Designing a minibinder against a ketosteroid isomerase homolog

Target, a ketosteroid isomerase homolog from Bacteroidota: MKTKLLTLLTFFSLLSITLTHAQESTLEKDVRELLDQYGSAVGSKSFSKMADCFHDDAMILPEGKPIVKGREEIIESFKWFESLDFAEQFIIEEVITAGEYSIARTRNIGSWKDPKTAESGNFEVKGLLILKPDQNGDLKIYRYMFNNNGK

Starting binder: SAMVEAIEEILDENFEPFVEFLMAEGEEEIEEFAEAFFDFAKSQVYPFNKPVVIRQKKKLMKKLRKKLNQ

Predicted starting complex, target first:
């Protein structure tokens, strides 16, 4: 009896430790894969693949502009940079969980160039993303807010 | 998703030894202990991963019931 109960406690303790460690160690990896999918779609101007990174009812909250609501508006908003050479990299600063959500704070760095005018610039913004799985368990963007760091 | 795959693998790799231990002990209520195993696993995952545990439970419990009927 005592040995059986101790062994059962060991099974449950090991299960808890391994599940906890696996979730913690893969959370940033899964967020990274989503953000890499988005960045790749941006660089190749694949607007349908960019939209696939978002929930149907997702929102983008850009600095100094109206909120972009839903996948259709999000696709239209991405056409703004279709004529630019544009690159953006997400640096994941932290990831936390809250109920059904993962929350990522990022530092986004990148550049743009208008090939018609030769005008160009660099940017650095802080990003806050609320993420959740879709019905297939694939992590998607639910809310995305960003604003400029200055300079 | 790497997280989903890791959870599935952990459940697959830990359930069989748990059942084998119960069988070796002569436990008569193996399905009840199996239910407790998955209830506990559900309590140890982020809320958004509970469907993964439920799905894996269905797969592994089906295999267990076949084994117990032999």

All structures and binding outcomes here are computed predictions that only experiments could confirm.

1. Would ordering F21E with F48E give me a better binder than the starting design, our first incumbent? Binder F21 rests against target K4, T7, L8 and F11, and binder F48 against target T97, E100, Y101 and P133. No, a far worse one is predicted. The glutamates keep only target T7, F11, E100 and P133, and the charge at binder position 48 may repel target E100.

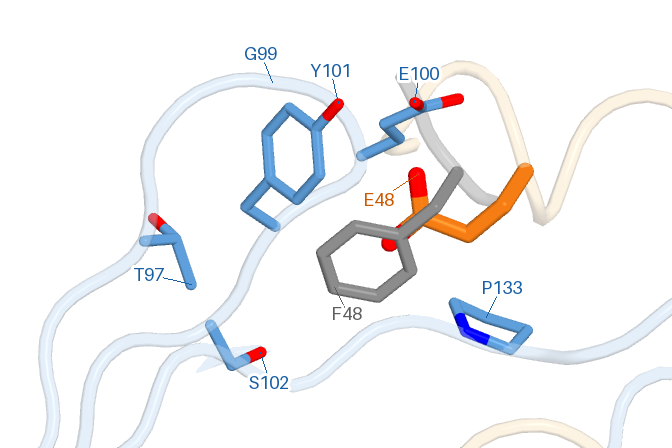
F48E beside target T97, E100, Y101 and P133, with the old side chain gray, the new one orange and target residues blue. These views use one predicted model apiece and draw its polar contacts as dashes; some don't hold up in repeat predictions, and the text doesn't count them.

2. Could you tell me how binding shifts, if at all, with Q44E and F48W? Binder Q44, in helix 2, hydrogen-bonds to target S16 and touches L19, while binder F48, in helix 3, covers the target's T97 patch. It shifts downward in the prediction. Glutamate keeps target S16 but loses L19. Tryptophan loses target T97 and Y101, perhaps because its larger ring fits poorly.

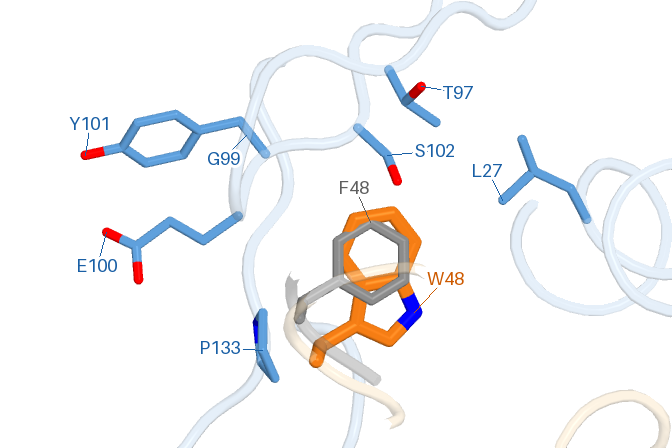
F48W near target T97, E100, Y101 and P133.

3. F18W plus A36E: good idea or bad idea for binding? Binder F18, in helix 1, lies against target L8, F11 and F12, and binder A36 grazes that F12. Neither, really: predicted binding holds steady, and the incumbent stays. Tryptophan covers the same hydrophobic patch, and the glutamate probably sits too far out to matter.

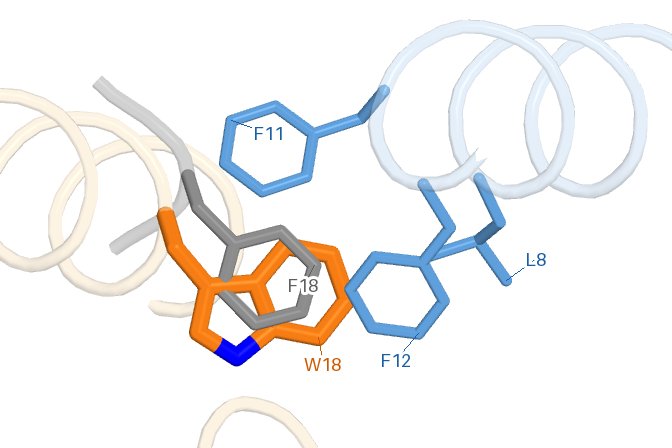
F18W beside target L8, F11 and F12.

4. Is the variant with F21A and N49R a stronger binder? Binder F21, in helix 1, touches target K4, T7, L8 and F11, and binder N49, in helix 3, hydrogen-bonds to target Q23. Yes, it is predicted to be stronger and becomes the incumbent. Alanine reaches only target F11, but arginine forms a salt bridge with target D30 and a hydrogen bond to the G137 backbone. These bonds plausibly outweigh the lost packing, though neither substitution is tested alone.

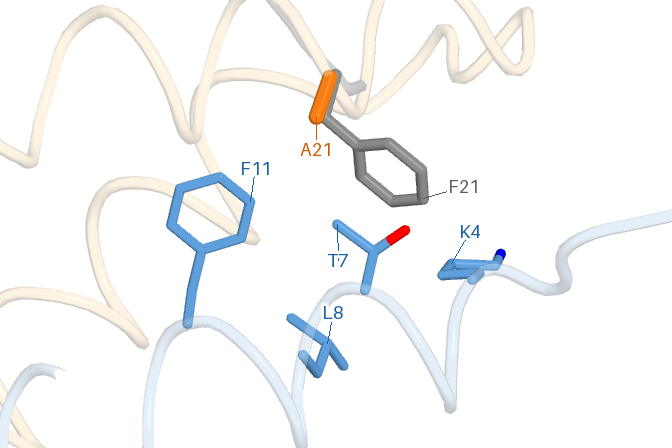
F21A beside target K4, T7, L8 and F11.

5. Could you check whether A2Y with E25Q gives the target a stronger partner than the incumbent? In helix 1, binder A2 sits against target T26 and K29, its backbone bonded to D30, while binder E25 touches target T3 and hydrogen-bonds to T7. No, a far weaker one is expected. The variant cannot be placed reliably on the target, so contacts offer no explanation.

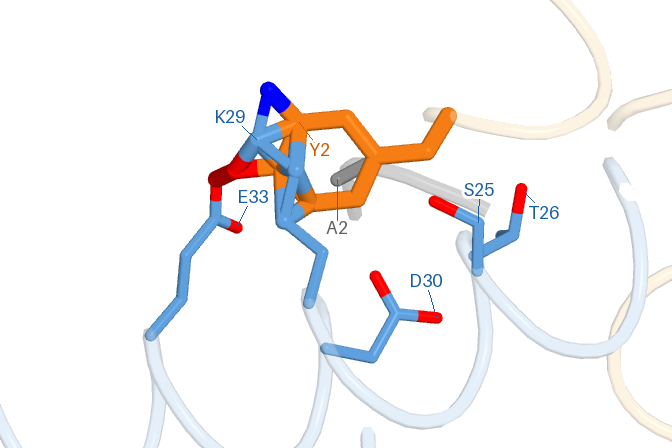
A2Y near target T26, K29 and D30.

6. Would ordering F48R with R49N give me a better binder than I have now? Binder F48 touches target T97, E100 and P133, and binder R49 bonds to target D30 and G137. No, the prediction is far worse. The new arginine hydrogen-bonds to target S102 but leaves T97 and E100, and asparagine returns to target Q23. Giving up both ring packing and a salt bridge is the likely cost.

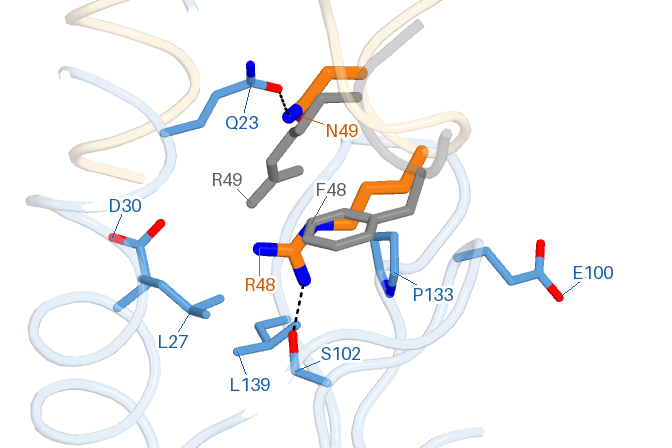
F48R and R49N among target Q23, D30, E100, S102 and P133.

7. How does binding shift, if at all, with V4N and Y46G? Binder V4 skims target G137, and binder Y46, in a loop, lies against target Q23 and T97. Predicted binding shifts sharply downward. Asparagine gains hydrogen bonds to target N136 and D138, but glycine keeps only the backbone bond to target Q23. Removing the ring sacrifices packing and may loosen the loop.

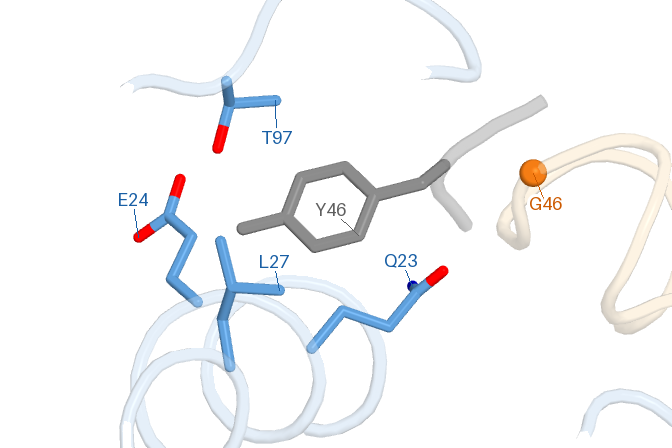
Y46G beside target Q23, E24, L27 and T97.

8. F37K with Y46W: good or bad for binding? Binder F37, in helix 2, touches target F12 and L15, and binder Y46 spans target Q23 and T97. A bad idea, as modelled binding drops steeply. Lysine loses target L15, and tryptophan trades target T97 for E24 and L27. A charge on a hydrophobic face and a displaced ring could both hurt.

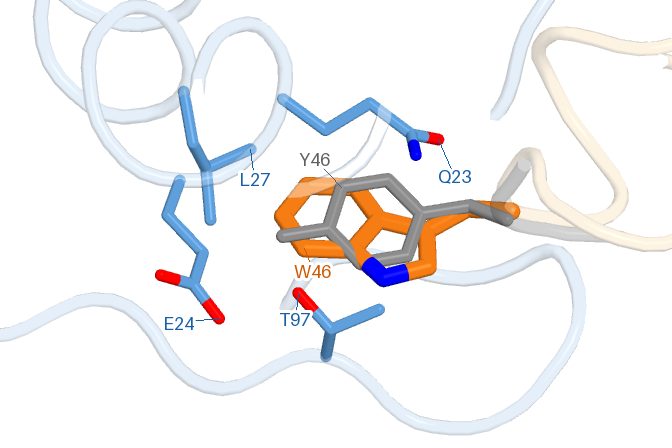
Y46W near target Q23, E24, L27 and T97.

9. Is the variant with M3F and F33E a stronger binder? Binder M3 nestles against target Q23, T26 and L27, its backbone bonded to D30, and binder F33 touches target L8. No, it is predicted to be much weaker. Phenylalanine retains only target Q23, while glutamate leaves target L8 for a salt bridge with K4. A rigid ring may not fit where flexible methionine does.

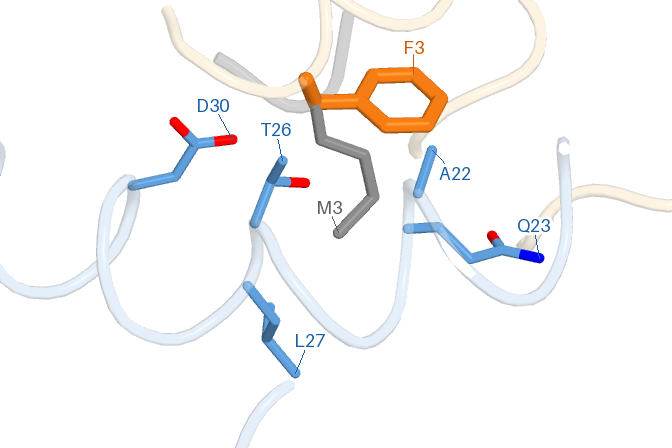
M3F beside target Q23, T26, L27 and D30.

10. Could you check whether F18M with Q44R gives the target a stronger partner? Binder F18 touches target L8, F11 and F12, and binder Q44 contacts target S16, L19 and Q23. No, an equivalent one is predicted, so the incumbent stays. Methionine loses target F12 and arginine loses target L19. The hydrogen bonds to target S16 and Q23 survive, and new packing by binder L22 and A36 may compensate.

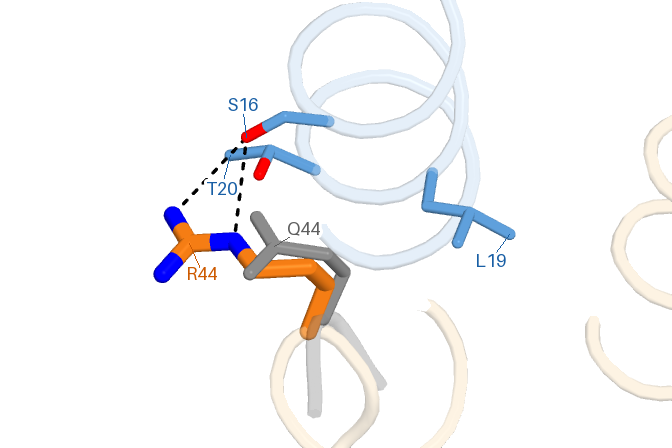
Q44R beside target S16, L19 and T20.

11. Would ordering M3Y with Y46F get me a better binder? Binder M3 touches target Q23, T26 and L27, and binder Y46 touches target Q23 and T97. No, a much worse one is expected. The new tyrosine loses target T26 and L27, and phenylalanine swaps target T97 for G99. Poor ring fit at position 3, the missing hydroxyl at 46, or both may be responsible.

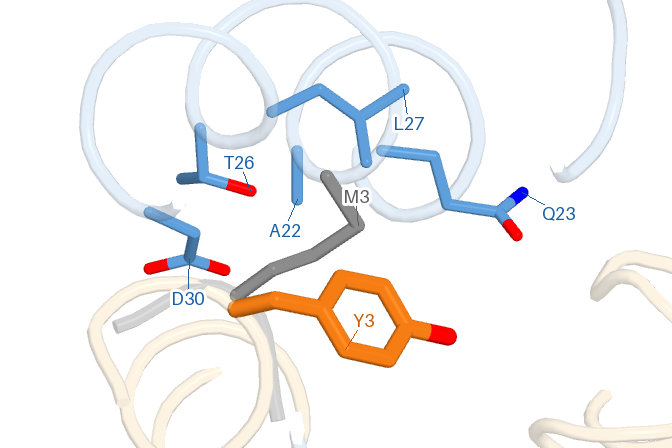
M3Y near target Q23, T26, L27 and D30.

12. Can you tell me whether binding shifts with A41L and F48Y? Binder A41, in helix 2, only brushes target L15 and L19, while binder F48 meets target T97, E100 and P133. Computed binding shifts downward. Leucine settles against target L15, but tyrosine exchanges target T97 for L139, suggesting that even an added hydroxyl can reposition this ring.

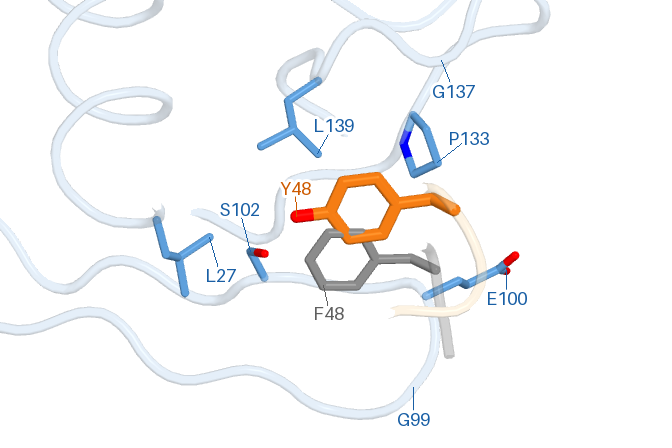
F48Y beside target E100, P133 and L139.

13. E27Y plus Y46D: good idea or bad? In the binder's loops, E27 forms a salt bridge with target K4, and Y46 leans on target Q23 and T97. Bad idea: predicted binding falls a long way. The new tyrosine hydrogen-bonds to the target K4 backbone, while aspartate keeps only its backbone bond to target Q23. As with glycine, lost packing at position 46 is a likely cause.

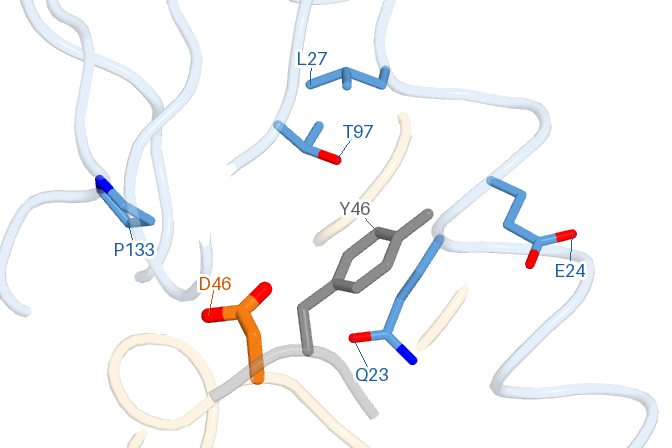
Y46D near target Q23, L27 and T97.

14. Does combining M3Y and A41L make a stronger binder? Binder M3 lies against target Q23, T26 and L27, and binder A41 hardly reaches target L15 and L19. No, it is modelled as far weaker. Leucine now contacts both target leucines, but tyrosine again loses target T26 and L27, and binder I7 leaves target L19 and Q23. The added bulk may push helix 1 out of place.

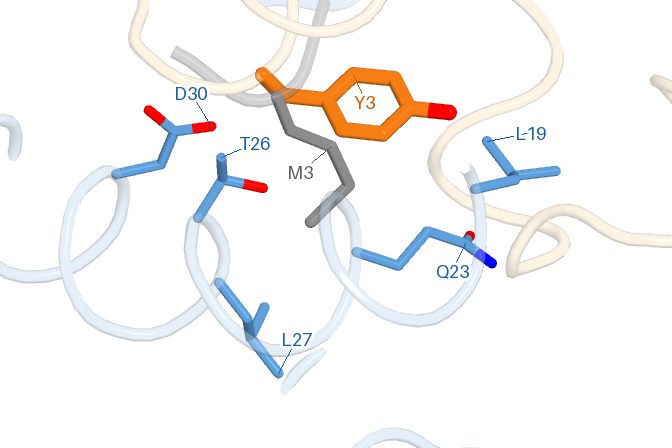
M3Y among target L19, Q23, T26 and L27.

15. Could you check whether V45I with R49K makes a stronger partner than the incumbent? Binder V45, in the loop, touches target L19 and Q23, and binder R49 links target D30 and G137. No, a much weaker one is predicted. Isoleucine loses target Q23, and lysine keeps target G137 but not D30. Arginine's broad charged tip may span a gap that lysine cannot.

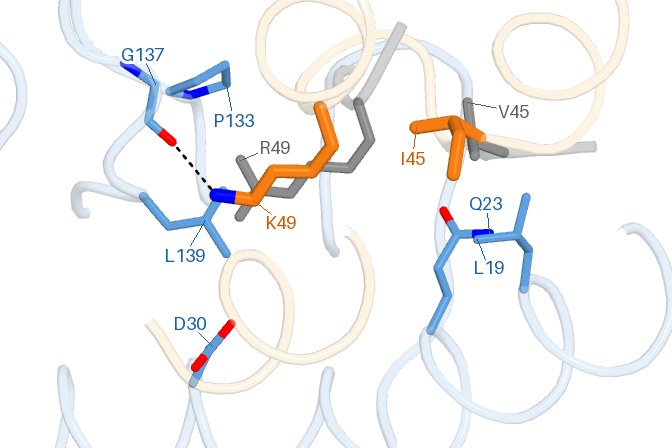
R49K and V45I near target L19, Q23, D30 and G137.

16. Would ordering F37N with Q44F improve on what I have? Binder F37 covers target F12 and L15, and binder Q44 hydrogen-bonds to target S16 and touches L19. No, the predicted binder is far worse. No dependable bound structure emerges, so the cause remains open.

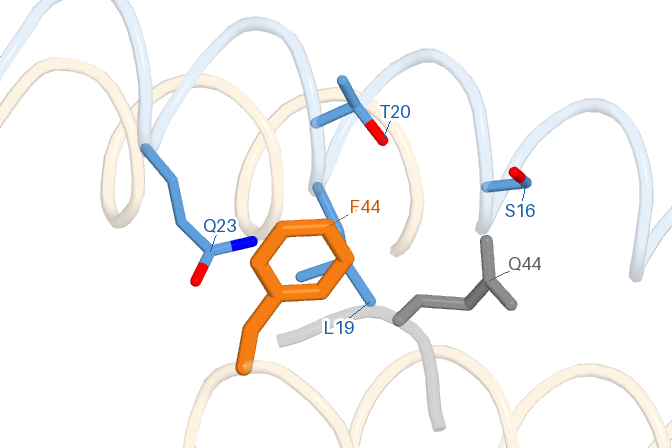
Q44F laid onto the incumbent's pose, near target S16, L19, T20 and Q23.

17. How, if at all, does binding shift with I10F and P17F? In helix 1, binder I10 touches target T18 and L19, and binder P17 touches target F11. It shifts far downward in the prediction. Binder F10 leaves target L19 and reaches F11, L14 and L15, while binder F17 finds no lasting contact. Binder M3 also loses target T26 and L27, suggesting that the helix slips.

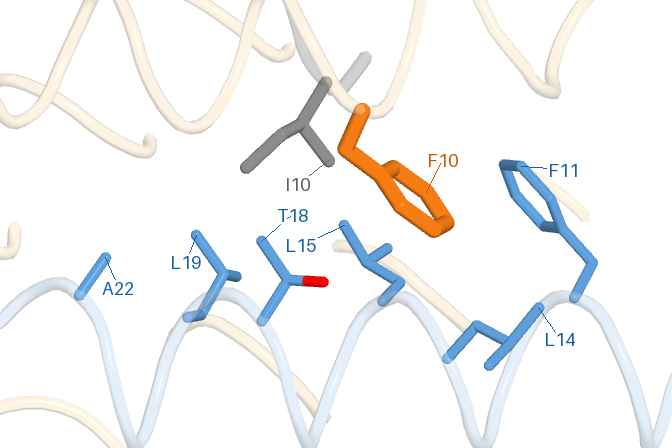
I10F beside target F11, L14, L15, T18 and L19.

18. M3F with F48I: good or bad for binding? Binder M3 meets target Q23, T26 and L27, and binder F48 meets target T97, E100 and P133. Bad, with a large predicted drop. Phenylalanine gains target A22 but loses L27 and the bond to D30, and isoleucine loses target T97. Hydrophobicity alone seems insufficient without a matching shape.

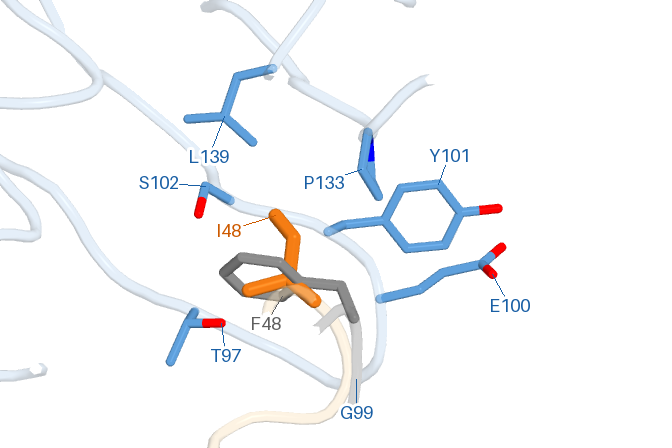
F48I near target T97, E100 and P133.

19. Is the variant with A21Y and E27Y a stronger binder? Binder A21 touches only target F11, and binder E27 forms a salt bridge with target K4. Yes, it is predicted to be stronger and becomes the incumbent. Binder Y21 covers target T7, L8 and F11. Binder Y27 merely grazes the target, while binder E25 takes up target K4. Restored aromatic packing at position 21 may explain the gain, though the substitutions are not tested separately.

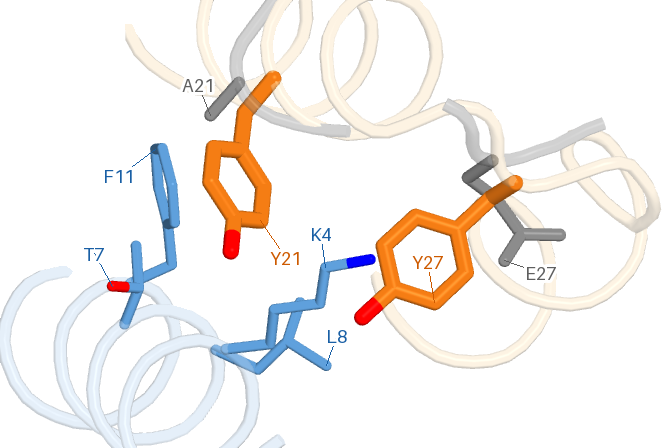
A21Y and E27Y beside target K4, T7, L8 and F11.

The best design carries F21Y, E27Y and N49R relative to the start and is predicted to bind far better, with a confidently modelled interface: SAMVEAIEEILDENFEPFVEYLMAEGYEEIEEFAEAFFDFAKSQVYPFRKPVVIRQKKKLMKKLRKKLNQ

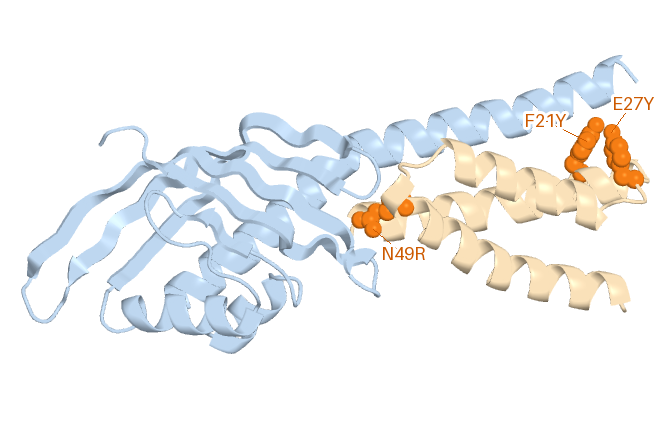
The final complex, with the target pale blue, the binder pale orange and side chains that differ from the start as orange spheres.

The predictions favor a hydrophobic binder face along the target helix from L8 to L19, supplied by binder I7, I10, F18, Y21, F37 and F40. Binder position 18 tolerates tryptophan or methionine, and position 44 appears to accept glutamine or arginine as a hydrogen-bond partner for target S16.

Around target Q23, D30 and T97, the preferences look tighter. They favor flexible methionine at binder position 3, compact valine at 45, tyrosine at 46 and phenylalanine at 48 to reach target T97, and arginine at 49 to link target D30 and G137.

The predictions argue against aromatic rings at binder positions 3 and 10, polar residues at 37, and even conservative changes at 45, 46, 48 and 49. Because every trial pairs substitutions, these are inferences, best supported at positions 3, 46 and 48, where different replacements repeatedly lose the same contacts.